Substitutions in a minibinder against a Roadblock/LC7 domain protein

A methionine lies in the middle of this binding site, on a helical stretch flanked by charged side chains and a basic loop. The target is a Roadblock/LC7 domain-containing protein from unclassified Nitrososphaerota, and the sequence used may be just one domain of it.

Target: MLEVPKNIEPGFFCDKSILEHGIEFIGLINKRGRMEGAIFNNDINLTGERKEMYMMELRLQSSMQSDFDSELGPVSYNVTERGKSKFVSILNFPYIVLAIMKKSKDHIAVIGKIKTALRNFQNFNQESTVQKSGQV

Starting binder, 89 residues: GAFERVVELAFKKKLSAEDKKELKKEIQKISKEQLKEVLRLLVKNSKPEQKELAENQLRIAKKVKDPKDIKRAKKLLAMNVINFVKFNN

In silico complex, binder last:
């Protein structure tokens, strides 16, 4: 029996080993602009309403960026470089994946690891569902 | 006043670039209570997929107290109004 993640945290992050790829924080922002789950070695340095407003801003910015999808194609990710860190938002409908890493890290390589993990998790869930339905 | 103009802009079919500039300016003039009232109107008039986003912003707006946070919430409102006009038309 495959006991796929049913915990309170998002099933994508059951294996915290993703943090070993230089990721200090990784979380999922849903369609409502709320963080559904996160894992981290270092939490985002925002608290309370400011943290919530930042998550809303990321969701709303992605909506505004999509205005140009027919002309320019869909956005894959955004990178914001700050004083000590890079904030990467990966658009993976219905979620925005927020990943924070040190400036010295290769965000292209880290994004690749995250996308591979997302694909593997989604494929695993799909195959488990189909096999359970097919056996009944 | 500023509140009435924000509401008028929120219910246009389309916002020009000048309308968006005006929206941002007028939003900064409204009170916190007026900010929440605009959000209640957006919730009431949003299509289902947009309603939850406006509701979350209203929940946040009810909690902010620091003037810097209220100013940030007003910037978020401007983005939400632009988004609301886009999806209602």

All structures and binding outcomes here were predicted, and none was measured. The starting binder faced that methionine, target M56, and its neighbors with helices 4 and 5. A script chose the substitutions, and each round was compared with the current lead, initially the starting design.

Round 1. The binder received I60→F in helix 4 and N80→I in helix 5. I60 had packed against target E52 and M53, while N80 only grazed target M56 and L60. Computed binding fell sharply, and the pair was discarded. The complex could not be modelled with confidence, so there were no reliable new contacts to read. The phenyl ring may have been too bulky, but either change could have been responsible.

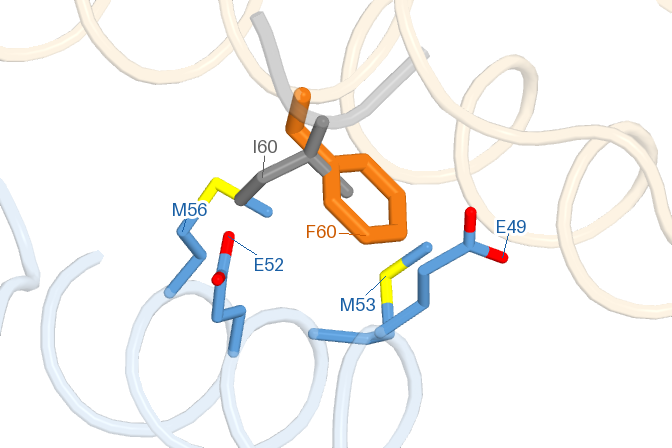
I60→F near target E49, E52, M53 and M56, with the old side chain gray, the new one orange and target residues blue. These views use one predicted model apiece and draw its polar contacts as dashes; the text follows the consensus of the predictions, so the two can differ.

Round 2. K51→R exchanged one positive side chain for another at a helix 4 position without stable target contact. The calculation showed no real preference, and the current lead stayed. Arginine did not engage the target either. Binder K68 came near the like-charged target R50, at no evident cost.

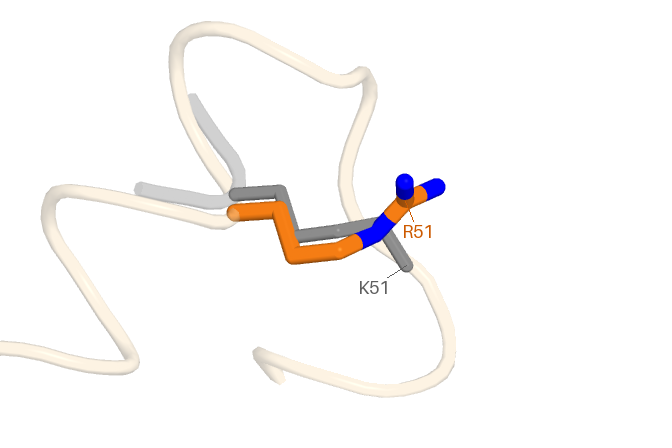
K51→R, with no target residue near enough to draw.

Round 3. N56→S and Q57→Y altered neighbors in helix 4. N56 had hydrogen-bonded to the backbone of target R32 and rested against R34 and M56, and Q57 also touched target M56. This variant was a poorer predicted binder and was dropped. Serine kept the backbone bond and packed against R32, but no longer reached R34 or M56, while tyrosine stayed on M56. The shorter serine may have left a gap beside the loop, though it was not tested alone.

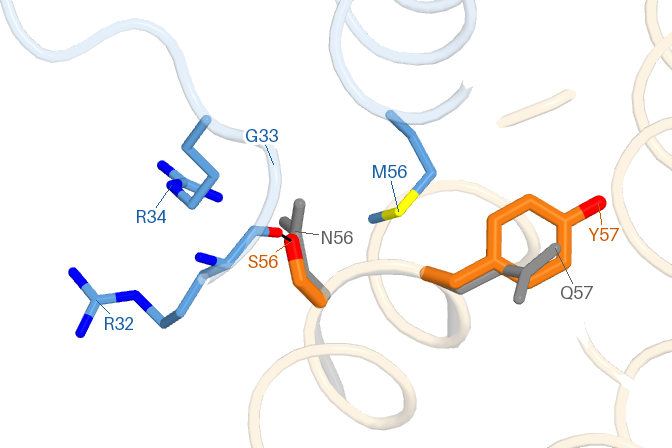
N56→S and Q57→Y beside target R32, G33, R34 and M56.

Round 4. I60→L was paired with K63→Y. I60 lay against target E52 and M53, and K63 touched target E49 and formed a salt bridge with target E52. Together they were expected to hurt binding, so neither was kept. Leucine preserved the packing and added target E49, whereas tyrosine touched E49 but gave up the salt bridge. Binder E52 also lost its bridge to target R32. Weaker charge pairing is a plausible explanation.

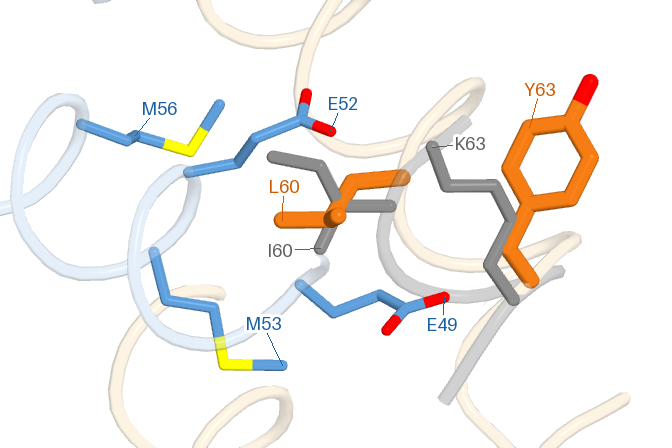
I60→L and K63→Y with target E49, E52, M53 and M56.

Round 5. R59→K shortened a helix 4 side chain that bridged to target E52 while sitting near the positive target R34. Computed binding went down, and arginine was retained. Lysine made no consistent contact with the target. Charge alone apparently was not enough: the reach and broad guanidinium group of arginine probably allowed the salt bridge, which seemed to outweigh any repulsion from R34.

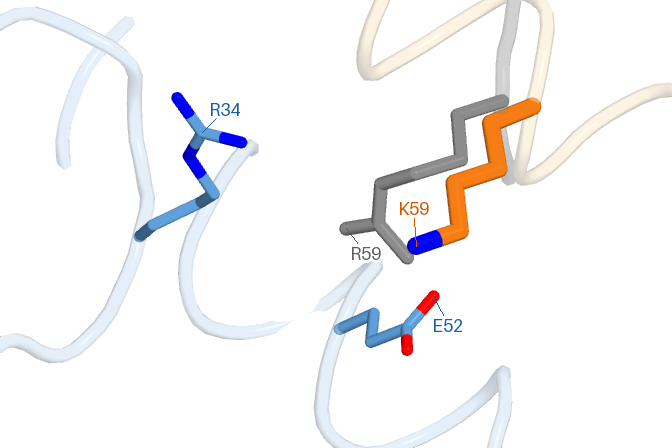
R59→K next to target R34 and E52.

Round 6. R5→K changed a helix 1 residue that had no lasting contact with the target. Predicted binding was essentially level, leaving the current lead in place. Lysine also stayed clear of the interface, which probably explains why the same exchange mattered at position 59 and not here.

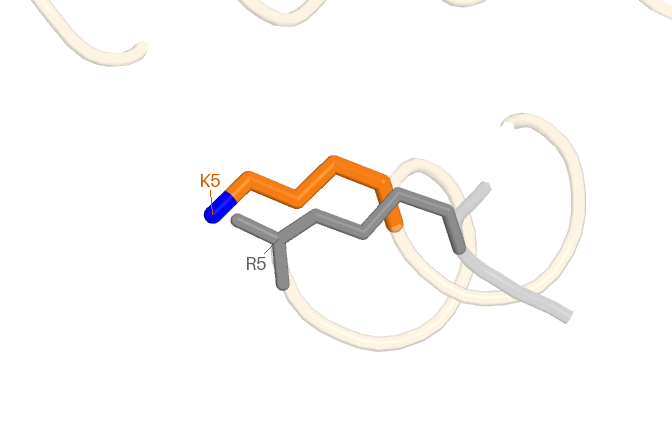
R5→K, with no target residue within drawing range.

Round 7. Helix 5 took A73→L and N83→F. A73 had only brushed target M53, while N83 packed against target L60 and hydrogen-bonded to S63. The calculation disfavored the pair, and it was set aside. Leucine reached M53, but binder I60 and V64 lost their hold on that residue, and L76 lost target M56. Phenylalanine touched S63 with no way to hydrogen-bond to it. Crowding around M53, the missing bond, or both could account for the result.

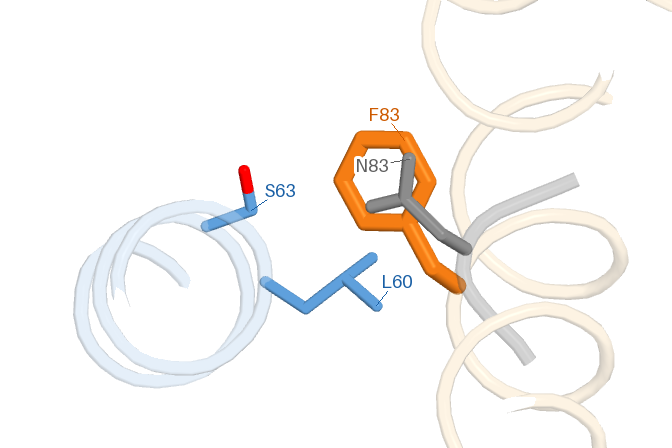
N83→F alongside target L60 and S63.

Round 8. L53→Y replaced a helix 4 leucine nestled among target R32, M56 and L60. By the model, the variant was less likely to bind, so leucine stayed. Tyrosine kept those partners, added target G33 and R59, and hydrogen-bonded to the M56 backbone. However, binder V64 and D69 came off target M53, and M79 came off Q61. The larger ring may have gained local contacts by disturbing the fit elsewhere.

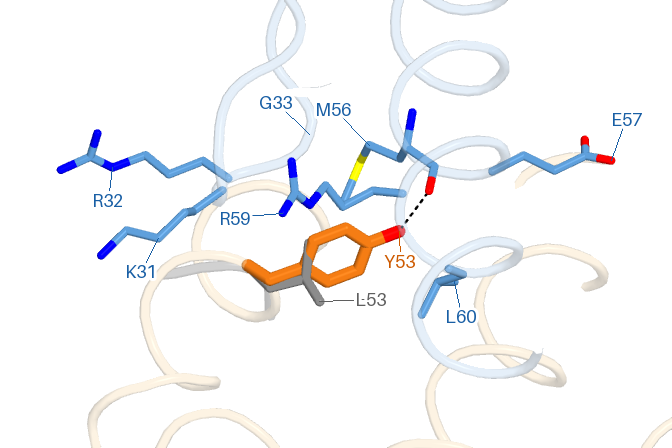
L53→Y among target R32, G33, M56, R59 and L60.

Round 9. K24→F put an aromatic ring in helix 2, where the lysine had no regular target contact. Computed binding went up, and this design became the current lead. Phenylalanine did not engage the target either. Elsewhere, binder K75 formed a salt bridge with target E57, and R72 moved near the like-charged target R50. The ring might have adjusted the binder's own helix packing, but the contacts do not establish a cause.

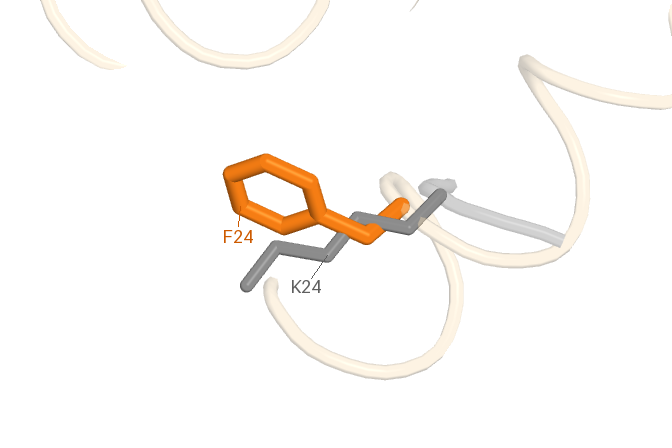
K24→F, with no target residue close enough to show.

Round 10. The binder's E49→D in helix 4 came with N83→H in helix 5. The glutamate had no persistent partner on the target, while N83 touched target L60 and hydrogen-bonded to S63. The calculation favored the combination, and both were carried forward. Aspartate remained out of contact. Histidine kept the S63 bond and packed against that serine, and binder K20 gained a salt bridge to target D67. A ring that can still hydrogen-bond may suit this spot, although the gain cannot be assigned to either substitution.

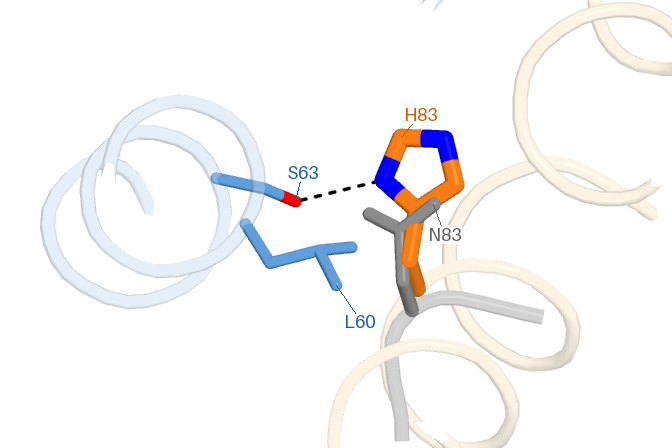
N83→H beside target L60 and S63.

Round 11. R72→H and N80→H both fell in helix 5. R72 had packed against target M53 and bridged to E57, and N80 by now rested on target L60. The result was a better predicted binder and took over as the current lead. H72 kept M53 and hydrogen-bonded to E57, while H80 stayed on L60. Binder I82 gained target M64 and H83 gained target L60, though L53 lost it. Helix 5 may have seated more snugly, and removing an arginine near target R50 may have eased repulsion. Neither histidine was introduced alone.

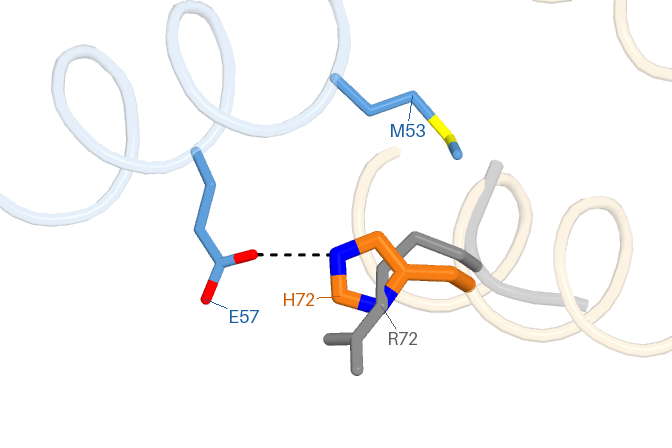
R72→H with target M53 and E57.

Round 12. R59→W was combined with H83→T. Binder R59 had bridged to target E52 near R34, and H83 lay against target L60 and S63, hydrogen-bonding to the latter. This variant was far less likely to bind, by the model, and was rejected. Tryptophan packed against R34 and E52 without charge pairing, and threonine kept only a packing contact with S63. Salt bridges from binder K20, E52 and K63 also disappeared. The widespread loss of polar contacts probably contributed.

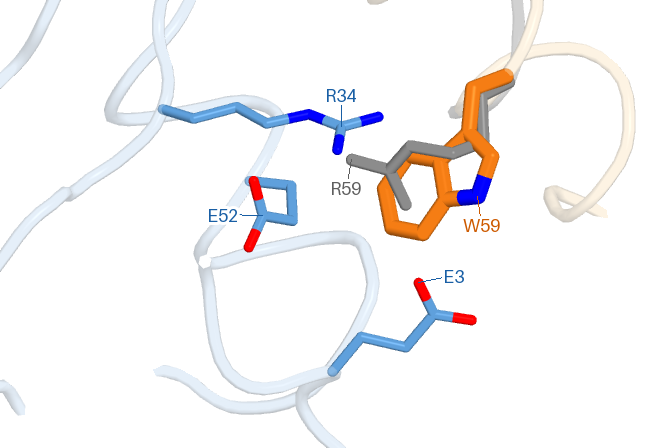
R59→W near target E3, R34 and E52.

Round 13. E52→W replaced the binder's helix 4 glutamate, which packed against target R32 and formed a salt bridge with it. Computed binding dropped steeply, so the glutamate remained. Tryptophan still lay against R32, and binder V64 picked up target M53, but the bridge was gone. This single substitution suggests that R32 needs an opposite charge more than a large surface, though the bulk of the ring may also have hurt.

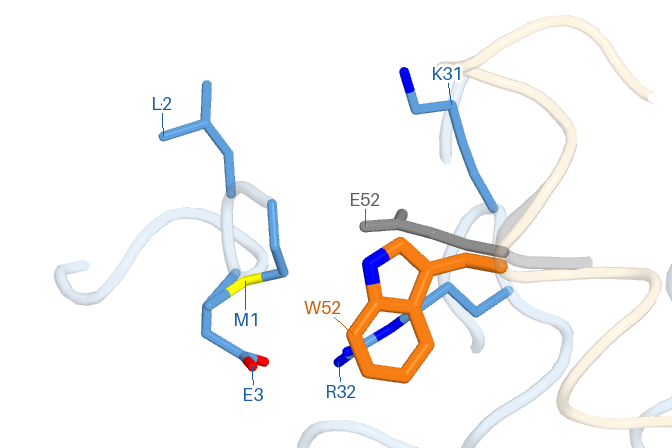
E52→W with target R32, K31 and the N-terminal M1, L2 and E3.

Round 14. L53→Y returned, this time with M79→K. Binder L53 touched target R32 and M56, while M79 spread across target E57, L60, Q61 and M64. The pair was strongly disfavored by the calculation and went no further. Tyrosine again bonded to the M56 backbone, but lost R32. Lysine traded all of the methionine's packing for a salt bridge to E57, and binder H72 lost its bond to that glutamate. A charge probably fit poorly on this largely nonpolar patch, although tyrosine had already been unfavorable alone.

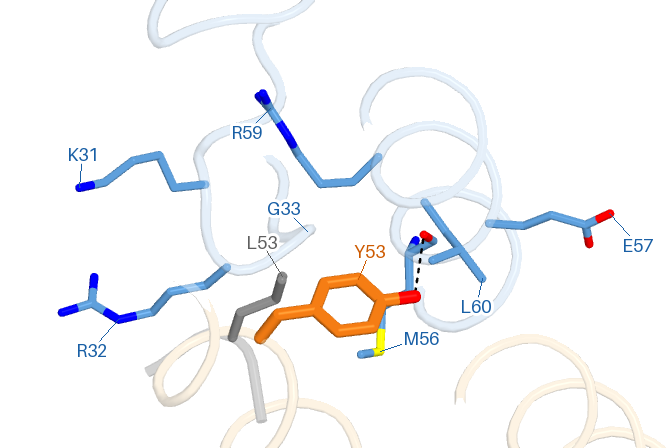
L53→Y amid target R32, G33, M56, R59 and L60.

Round 15. H80→M changed the helix 5 residue resting on target L60. The swap was expected to hurt binding, and histidine was kept. Methionine also touched L60, and binder I60 and V64 gained target M53, but I82 lost target M64. Histidine may position this end of the helix better, since a more hydrophobic side chain was not enough.

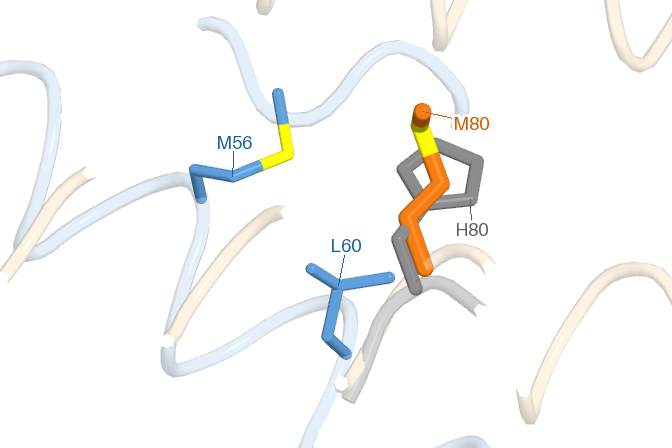
H80→M next to target M56 and L60.

Round 16. F87→W enlarged a helix 5 residue that only skimmed target S63. Computed binding hardly moved, and the current lead stood. Tryptophan was just as peripheral. Binder I82 again lost target M64, so that contact alone is unlikely to explain the previous round.

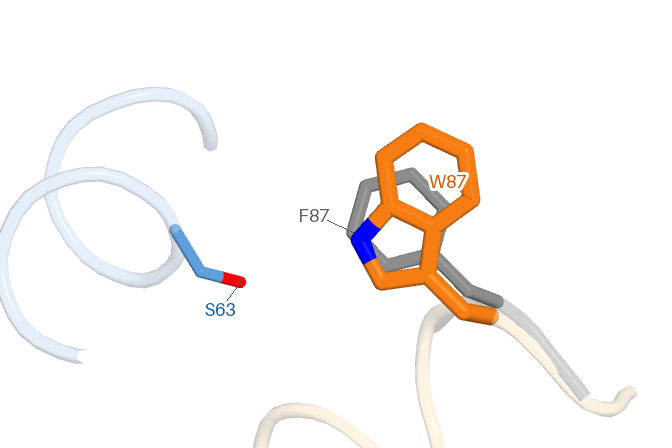
F87→W near target S63.

Round 17. Q57→F placed a ring in helix 4 where glutamine had touched target M56. The variant was neither a better nor a poorer predicted binder, and was not adopted. Phenylalanine kept the M56 contact, while binder K75 lost its bridge to target E57. This tolerance for a ring hints that N56→S was the costlier change in round 3.

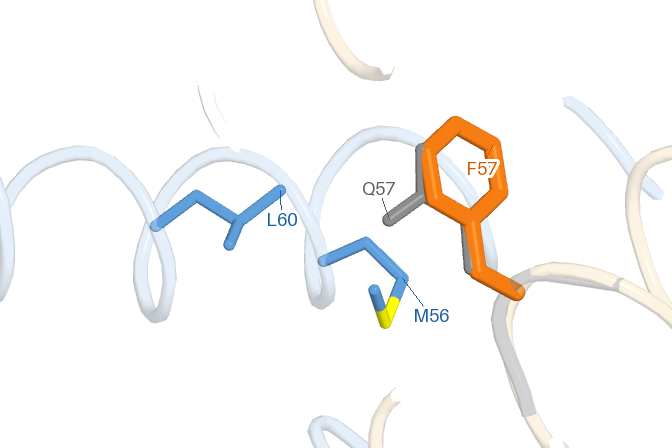
Q57→F beside target M56 and L60.

The best design came from round 11 and carried K24→F, E49→D, R72→H, N80→H and N83→H. It was a far better predicted binder than the start, with a confidently modelled interface.

Final binder: GAFERVVELAFKKKLSAEDKKELFKEIQKISKEQLKEVLRLLVKNSKPDQKELAENQLRIAKKVKDPKDIKHAKKLLAMHVIHFVKFNN

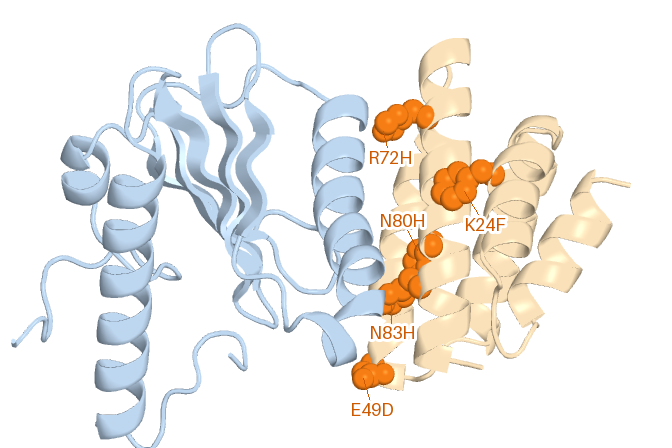
The whole final complex, with the target pale blue, the binder pale orange and side chains that differ from the start as orange spheres.

For this target, the predictions favor modestly sized nonpolar residues over the center of the site. Binder L53 covered target M56, L76 covered M53, and M79 lay across L60 and M64. Around them, the calculation preferred well-placed polar groups: binder E52 for target R32, N56 for the loop backbone, and R59 and K63 for target E52. On helix 5, D69 paired with target R50 and K86 with D67. Histidines at 72, 80 and 83 combined packing with, at 72 and 83, hydrogen bonds to target E57 and S63, though only H80 had support from a single substitution. Phenylalanine at 24 was favored without touching the target.

The predictions argue against tryptophan at 52, tyrosine at 53, lysine at 59 and methionine at 80. Paired substitutions also caution against extra bulk at 60 or 73, a charge at 79, and giving up the salt bridge at 63 or the hydrogen bond at 83. Positions 5, 51, 57 and 87 tolerated the single changes tried, with no computed gain.